# Designing a minibinder against a sigma-70 region 2 domain

The chemical problem at this site was to cover a helical surface where tyrosine rings and small nonpolar residues sit among lysines. A binder had to bury the greasy parts without stranding the charges and hydroxyls beside them.

The target was an RNA polymerase sigma-70 region 2 domain-containing protein from Odoribacteraceae, possibly just one domain of it. All structures and binding effects here were computed, not observed.

Target sequence: MRDNERFIVDLNKKRETAWQQLYEEFYPALCTYAAKLTHDNVGVEDIVQEGMIGLWDSSLQFPNVKSLAGWLYKAVYNRALNMIRDRDNARRLLGNYTSGISLNCGLVLI

Starting 72-residue minibinder: MIEELKRVADKFINGEGVSEDELREVFRKFFKEVPDEDFFAAMHEVLVFFADRGSERLLEIFFSVSDEVMNE

Backbone model:
Amino acid sequence: MRDNERFIVDLNKKRETAWQQLYEEFYPALCTYAAKLTHDNVGVEDIVQEGMIGLWDSSLQFPNVKSLAGWLYKAVYNRALNMIRDRDNARRLLGNYTSGISLNCGLVLI
Amino acid sequence: MIEELKRVADKFINGEGVSEDELREVFRKFFKEVPDEDFFAAMHEVLVFFADRGSERLLEIFFSVSDEVMNE
């Protein structure tokens, strides 16, 4: 009997030992992945932890390790995407503001 | 298998004659043929490769195919 089958059964039952194994196996990899998605390591641990908390709070049942991995990486991707979009929007607004100030040096009358 | 997938994905994002349908076929083959015991490492390597490319399109297609295969 493969360890993955026992792991999935225990994870679906929300057993703490399976949760610990999930962290040990997935957390470092997911953090590396999220850092590459965002090109930054700020907030990466939060993204990964929020994805894993989403798993714990869900009623999802995984038939196998493949479906679990797919779900986790997708959850991290979606959260990282939101972070990137929020950061890009903030940088765009900041850039527009500083460009407007530069173009309107007379406005800096102040 | 992973090398072929990476090569096809690079061609797709570079516009080098790979259609989305061809890309989806390669992804489907990956999900069906990678053994469960190798799946974590293989999936991680592929997704990091796509993340390094900065291609949301590759990632979204990959997850779409994953959903299709897992619902079979």

The binder met the target mainly through helices 3 and 4. Every mutation below was made in the binder, on the best design so far.

## Step 1: F63W

F63, on helix 4, lay against target Y73, K74 and Y77. With F63W, predicted affinity decreased relative to the starting design, which was kept. The tryptophan held those contacts and reached target G70, while binder E60 stopped packing on target Y77. The larger ring may have fitted awkwardly here.

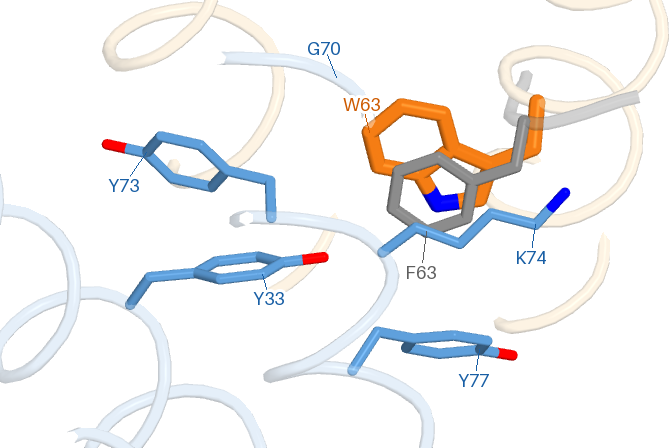
F63W near target G70, Y73, K74 and Y77, with the old side chain gray, the new one orange and target residues blue. Throughout, dashed lines are the polar contacts of just the one model drawn; the description keeps to bonds found in a majority of the models.

## Step 2: L59H

L59, also on helix 4, rested on target Y77. Swapping in L59H gave a stronger predicted binder, which became the best design so far. The histidine kept Y77 and both packed against and hydrogen-bonded to target Y33. A polar ring probably suited these tyrosines because it offered a flat face and a partner for a hydroxyl.

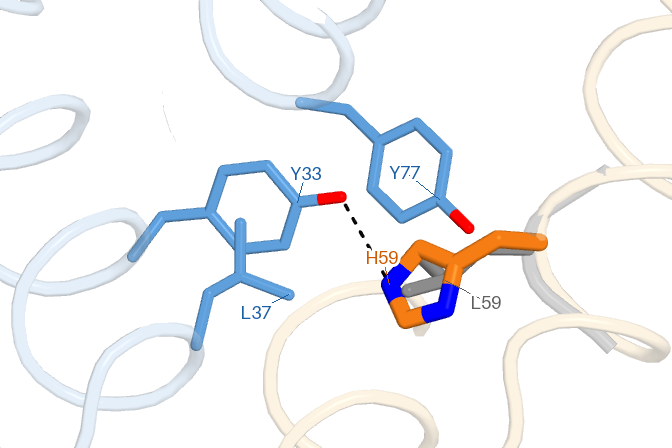
L59H with target Y33, L37 and Y77.

## Step 3: D36K/F39L

On helix 3, D36 formed a salt bridge with target K66, and F39 covered target K66 and A69. After D36K/F39L, the complex was predicted to form less readily, so both were dropped. The new lysine only grazed target N4 and E5, the leucine lost A69, and binder V34 lost its backbone hydrogen bond to K66. Placing a positive charge near K66 was a plausible cause, though neither mutation was tested alone.

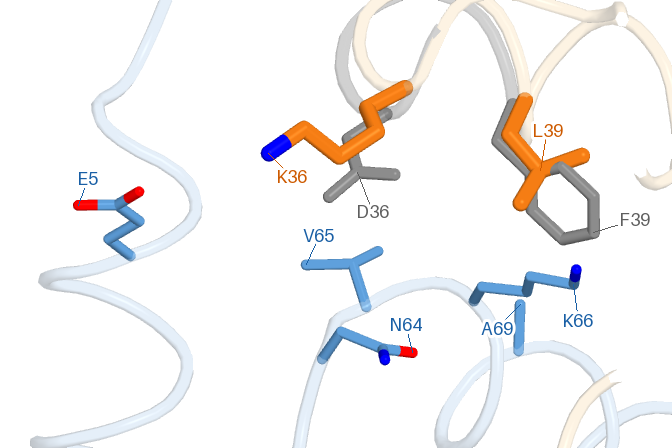
D36K/F39L with target E5, V65, K66 and A69.

## Step 4: D67A

D67, on helix 4, made a salt bridge with target K74. D67A was expected to leave the complex about as strong, and was not kept. The alanine had no lasting target contact. The ion pair was probably worth little, as often happens when water competes for both charges.

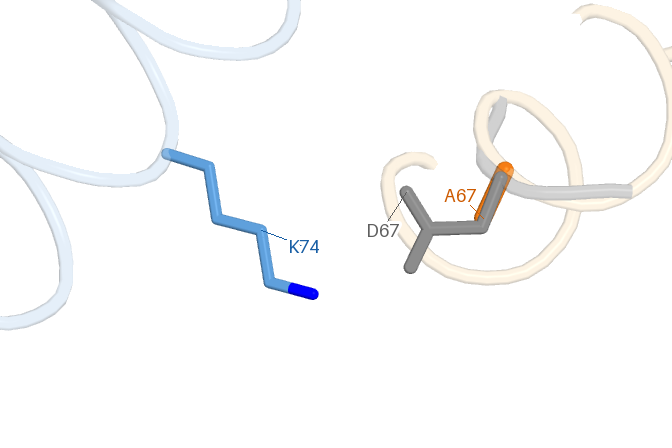
D67A with target K74.

## Step 5: E37K/H44Y

On helix 3, E37 had no persistent contact, while H44 touched target A29, T32 and Y73 and hydrogen-bonded to Y73. Modelled binding after E37K/H44Y moved neither up nor down, and the pair was set aside. The lysine brushed target N4. The tyrosine kept A29 and T32, with a backbone hydrogen bond to Y73, so it may simply have filled the histidine's role.

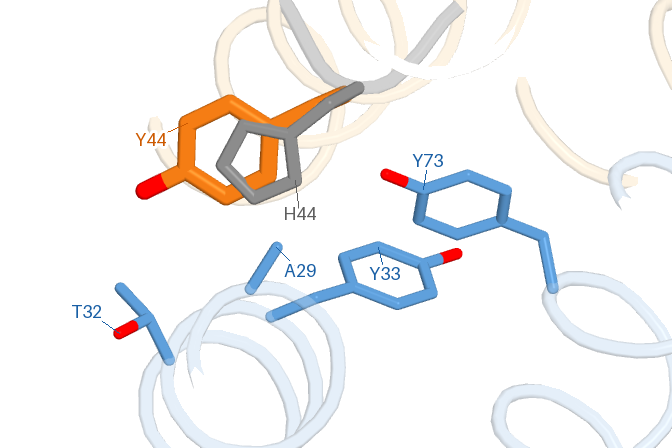
H44Y with target A29, T32, Y33 and Y73.

## Step 6: F39Y/F63Y

F39 lay on target K66 and A69, and F63 on target Y73, K74 and Y77. Predicted affinity following F39Y/F63Y was maintained, and neither was adopted. Binder Y39 kept only K66. Binder Y63 preserved its packing and added hydrogen bonds to target Y33 and the Y73 backbone, which perhaps only repaid the cost of taking its hydroxyl out of water.

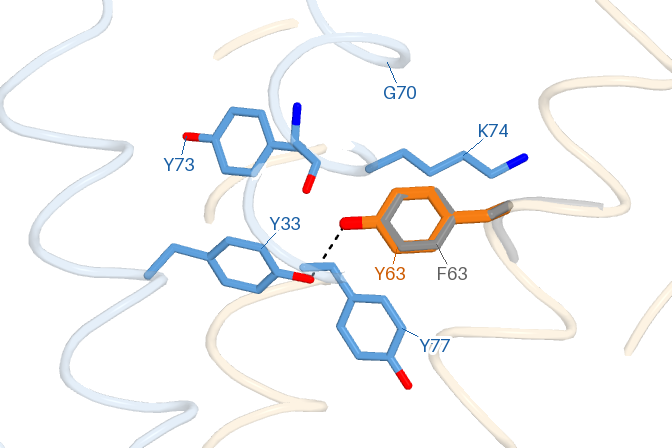
F63Y with target Y33, Y73, K74 and Y77.

## Step 7: F63Y/D67L

F63 and D67 both met target K74, the ring by packing and the acid by charge. With F63Y/D67L swapped in, the binder was predicted to bind much like the best design so far, which stayed. The tyrosine made the same hydrogen bonds as before, and the leucine found no steady partner. This again suggested that the K74 salt bridge was dispensable.

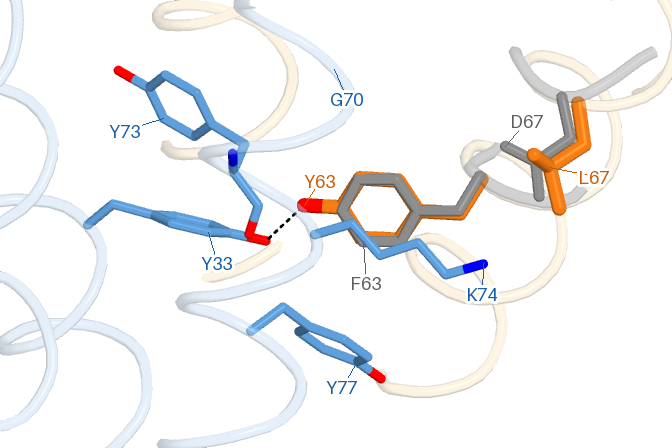
F63Y/D67L with target Y33, Y73, K74 and Y77.

## Step 8: E37I

E37 sat on helix 3 without a regular target partner. With E37I, the modelled complex formed about as readily, and the mutation was left behind. The isoleucine only skimmed target N4, probably burying too little to matter. A salt bridge appeared elsewhere, between binder E56 and target R85, without evident benefit.

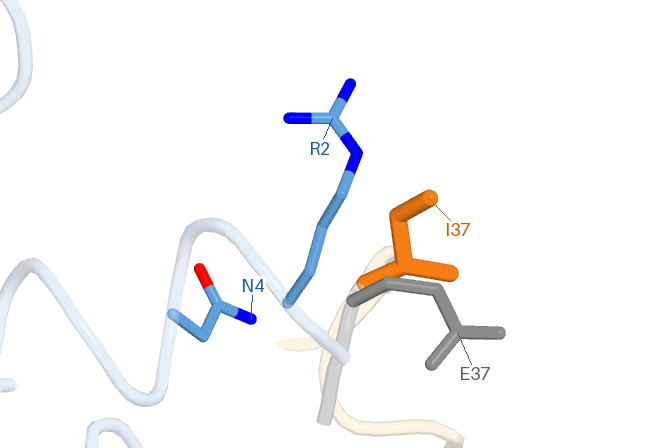
E37I with target R2 and N4.

## Step 9: E56V

E56, on helix 4, leaned on target L81. E56V was expected to leave binding essentially unchanged, so the glutamate stayed. The valine lost L81 and only grazed target Y77, suggesting that this edge of the interface contributed little.

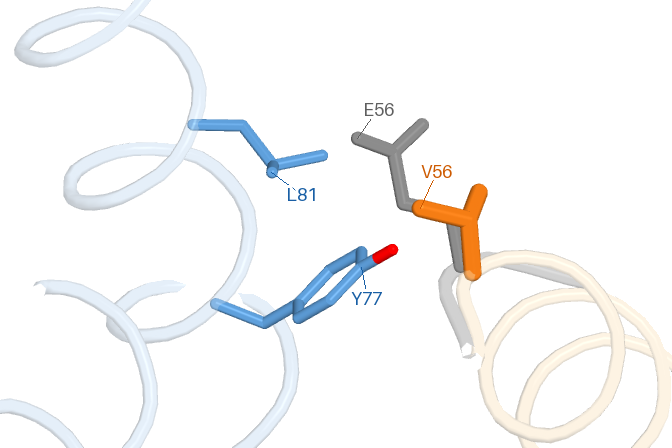
E56V with target Y77 and L81.

## Step 10: A51L/D52P

On helix 3, A51 nestled against target Y33, K36 and L37, and D52 packed and paired with K36. Predicted binding after A51L/D52P moved downward, and both were discarded. The leucine kept the alanine's partners, but the proline lost the target, and binder M43 slipped off target A69 and G70. Crowding by leucine, the missing salt bridge or helix distortion by proline could each have been responsible.

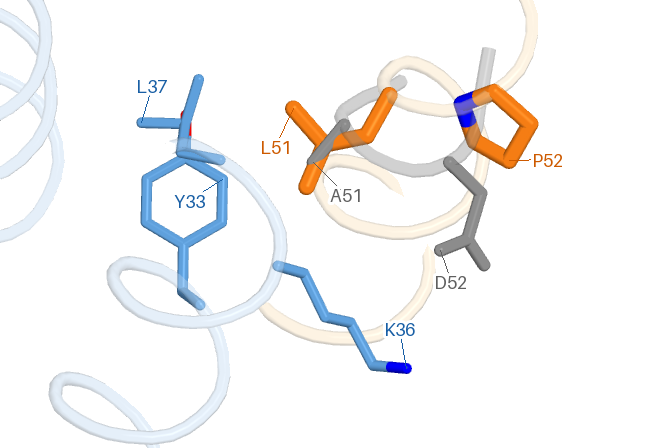
A51L/D52P with target Y33, K36 and L37.

## Step 11: L47K

L47, in the middle of helix 3, packed against target Y33 and Y73. Following L47K, predicted affinity decreased sharply, and the leucine was retained. The lysine reached the same rings, but binder H44 no longer packed on Y73 and binder M43 left target G70. Burying a charge with no counter-charge was the likely penalty.

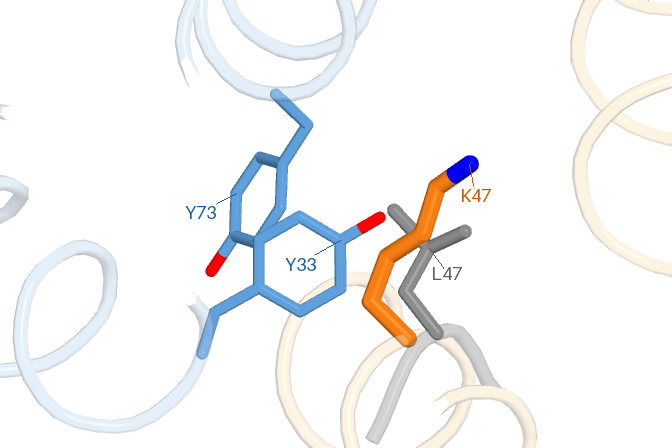
L47K with target Y33 and Y73.

## Step 12: F39D

F39 covered target K66 and A69. Swapping in F39D left predicted binding level with the best design so far, and it was not carried forward. The aspartate touched only K66, and binder V34 lost its hydrogen bond to that lysine. Either the ring mattered little or an acid near K66 compensated. Since step 3 shared these losses, suspicion there leaned further toward D36K.

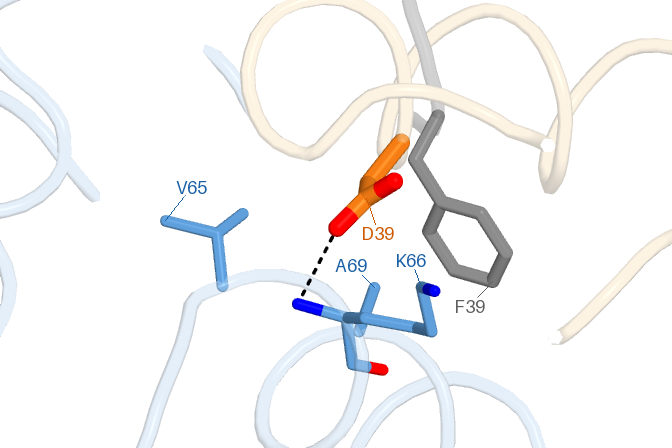
F39D with target V65, K66 and A69.

## Step 13: D36E/F40A

D36 paired with target K66, while F40, one turn along helix 3, spread over target E25, F26, A29 and Y73. After D36E/F40A, the complex was predicted to form more readily, making this the best design so far. The glutamate gave up the K66 salt bridge to pack on target V65 and hydrogen-bond to its backbone. The alanine touched only F26. Longer reach at 36 or relieved crowding at 40 may have helped, but their effects were not separated.

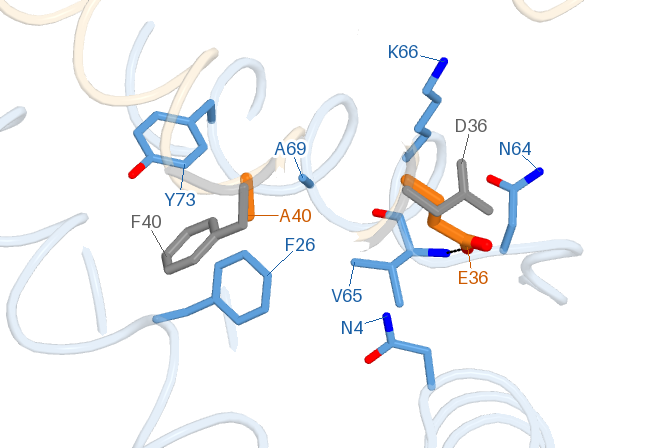
D36E/F40A with target F26, V65, K66 and Y73.

## Step 14: A51G

The A51 methyl group sat against target Y33, K36 and L37. A51G was expected to weaken the complex and was not kept. The glycine made only glancing contact with target K36, L37 and H39. Removing the methyl probably left a gap, and glycine also tends to loosen a helix.

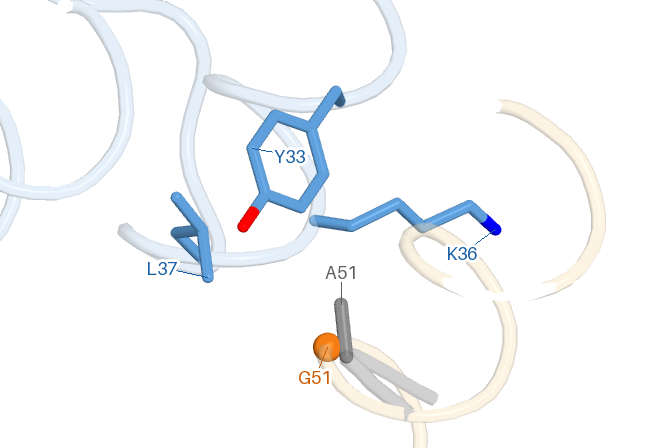
A51G with target Y33, K36 and L37.

## Step 15: A41P

A41, on helix 3, had no stable contact with the target. Modelled binding after A41P held steady, and the alanine stayed. The proline made no contact either, though binder M70 lost touch with target S67. Proline usually strains a helix, and the contacts did not explain why it was tolerated.

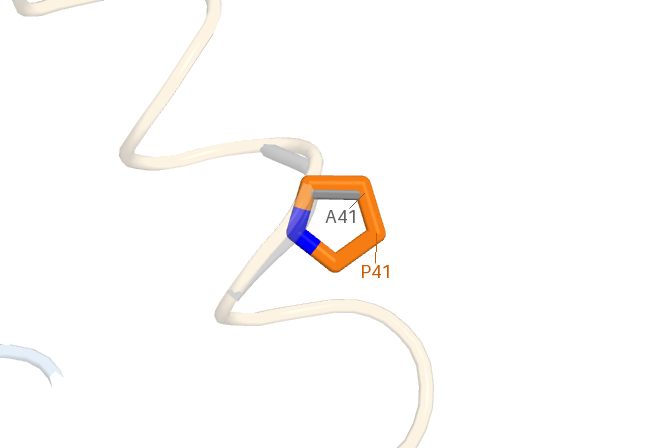
A41P, with no target residue close enough to draw.

## Step 16: M70F

M70, near the end of helix 4, lay on target K66 and S67. Predicted affinity following M70F was maintained, so the best design so far stood. The phenylalanine touched the same residues, suggesting that either nonpolar side chain could cover this patch.

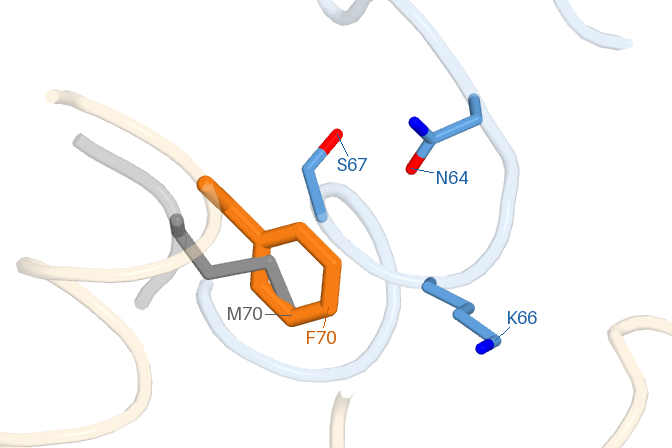
M70F with target N64, K66 and S67.

## Step 17: V34E

V34, in the loop before helix 3, hydrogen-bonded through its backbone to target K66. Swapping in V34E gave a binder of similar predicted strength, and it was not adopted. The bond survived, and binder E36 gained packing on K66. The side chain probably mattered little because the main chain made the contact.

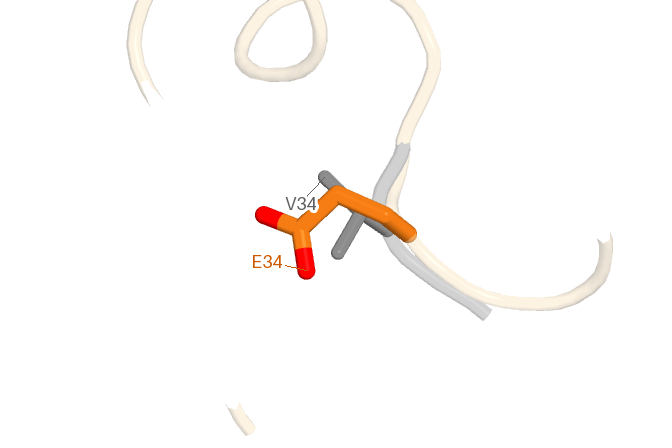
V34E, with no target residue near enough to show.

## Step 18: S66H

Binder S66, on helix 4, made no consistent target contact. With S66H, the complex was predicted to form more readily, and the mutation was kept. The histidine hydrogen-bonded to the backbone of target K66 and packed on target S67 and G70. It apparently spanned a gap that serine could not, onto a surface where glycine left room for a ring.

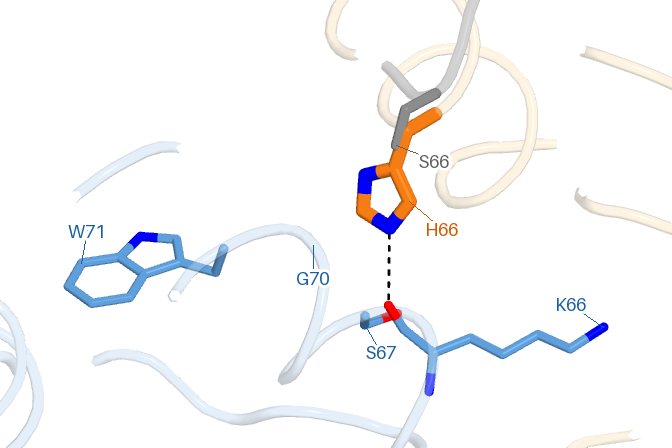
S66H with target K66, S67, G70 and W71.

## What this target wants from a binder

The best design overall carried D36E/F40A/L59H/S66H. It was predicted to bind far better than the start, with a confidently modelled interface.

Final sequence: MIEELKRVADKFINGEGVSEDELREVFRKFFKEVPEEDFAAAMHEVLVFFADRGSERLHEIFFSVHDEVMNE

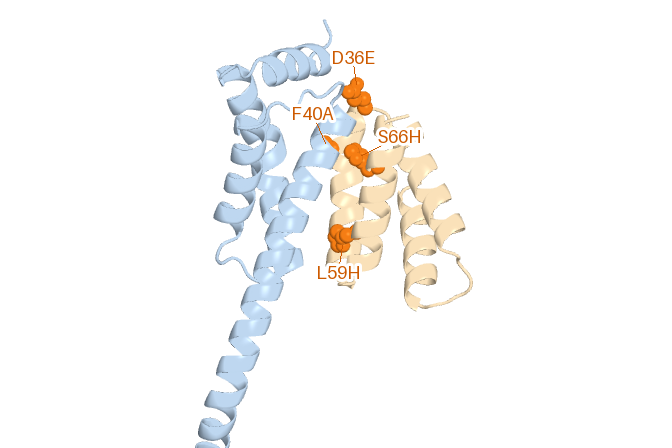
The final complex, with the target pale blue, the binder pale orange and side chains differing from the start as orange spheres.

The predictions favored a nonpolar center: leucine at binder position 47 against target Y33 and Y73, alanine at 51, and a phenylalanine-sized ring at 63 against target Y73, K74 and Y77. Binder M43, H44 and V48 completed that face, though M43 and V48 were never varied.

Around it, they favored polar residues that both packed and hydrogen-bonded: histidine at 59 for target Y33 and Y77, and histidine at 66 for the target backbone at K66 and the surface at G70. Glutamate at 36, which also paired with target R2 in the final model, was favored together with alanine at 40.

Binder positions 34, 37, 39, 41, 56, 67 and 70 tolerated change. The predictions argued most strongly against lysine at 47, and also against tryptophan at 63, glycine at 51, and the combinations D36K/F39L and A51L/D52P.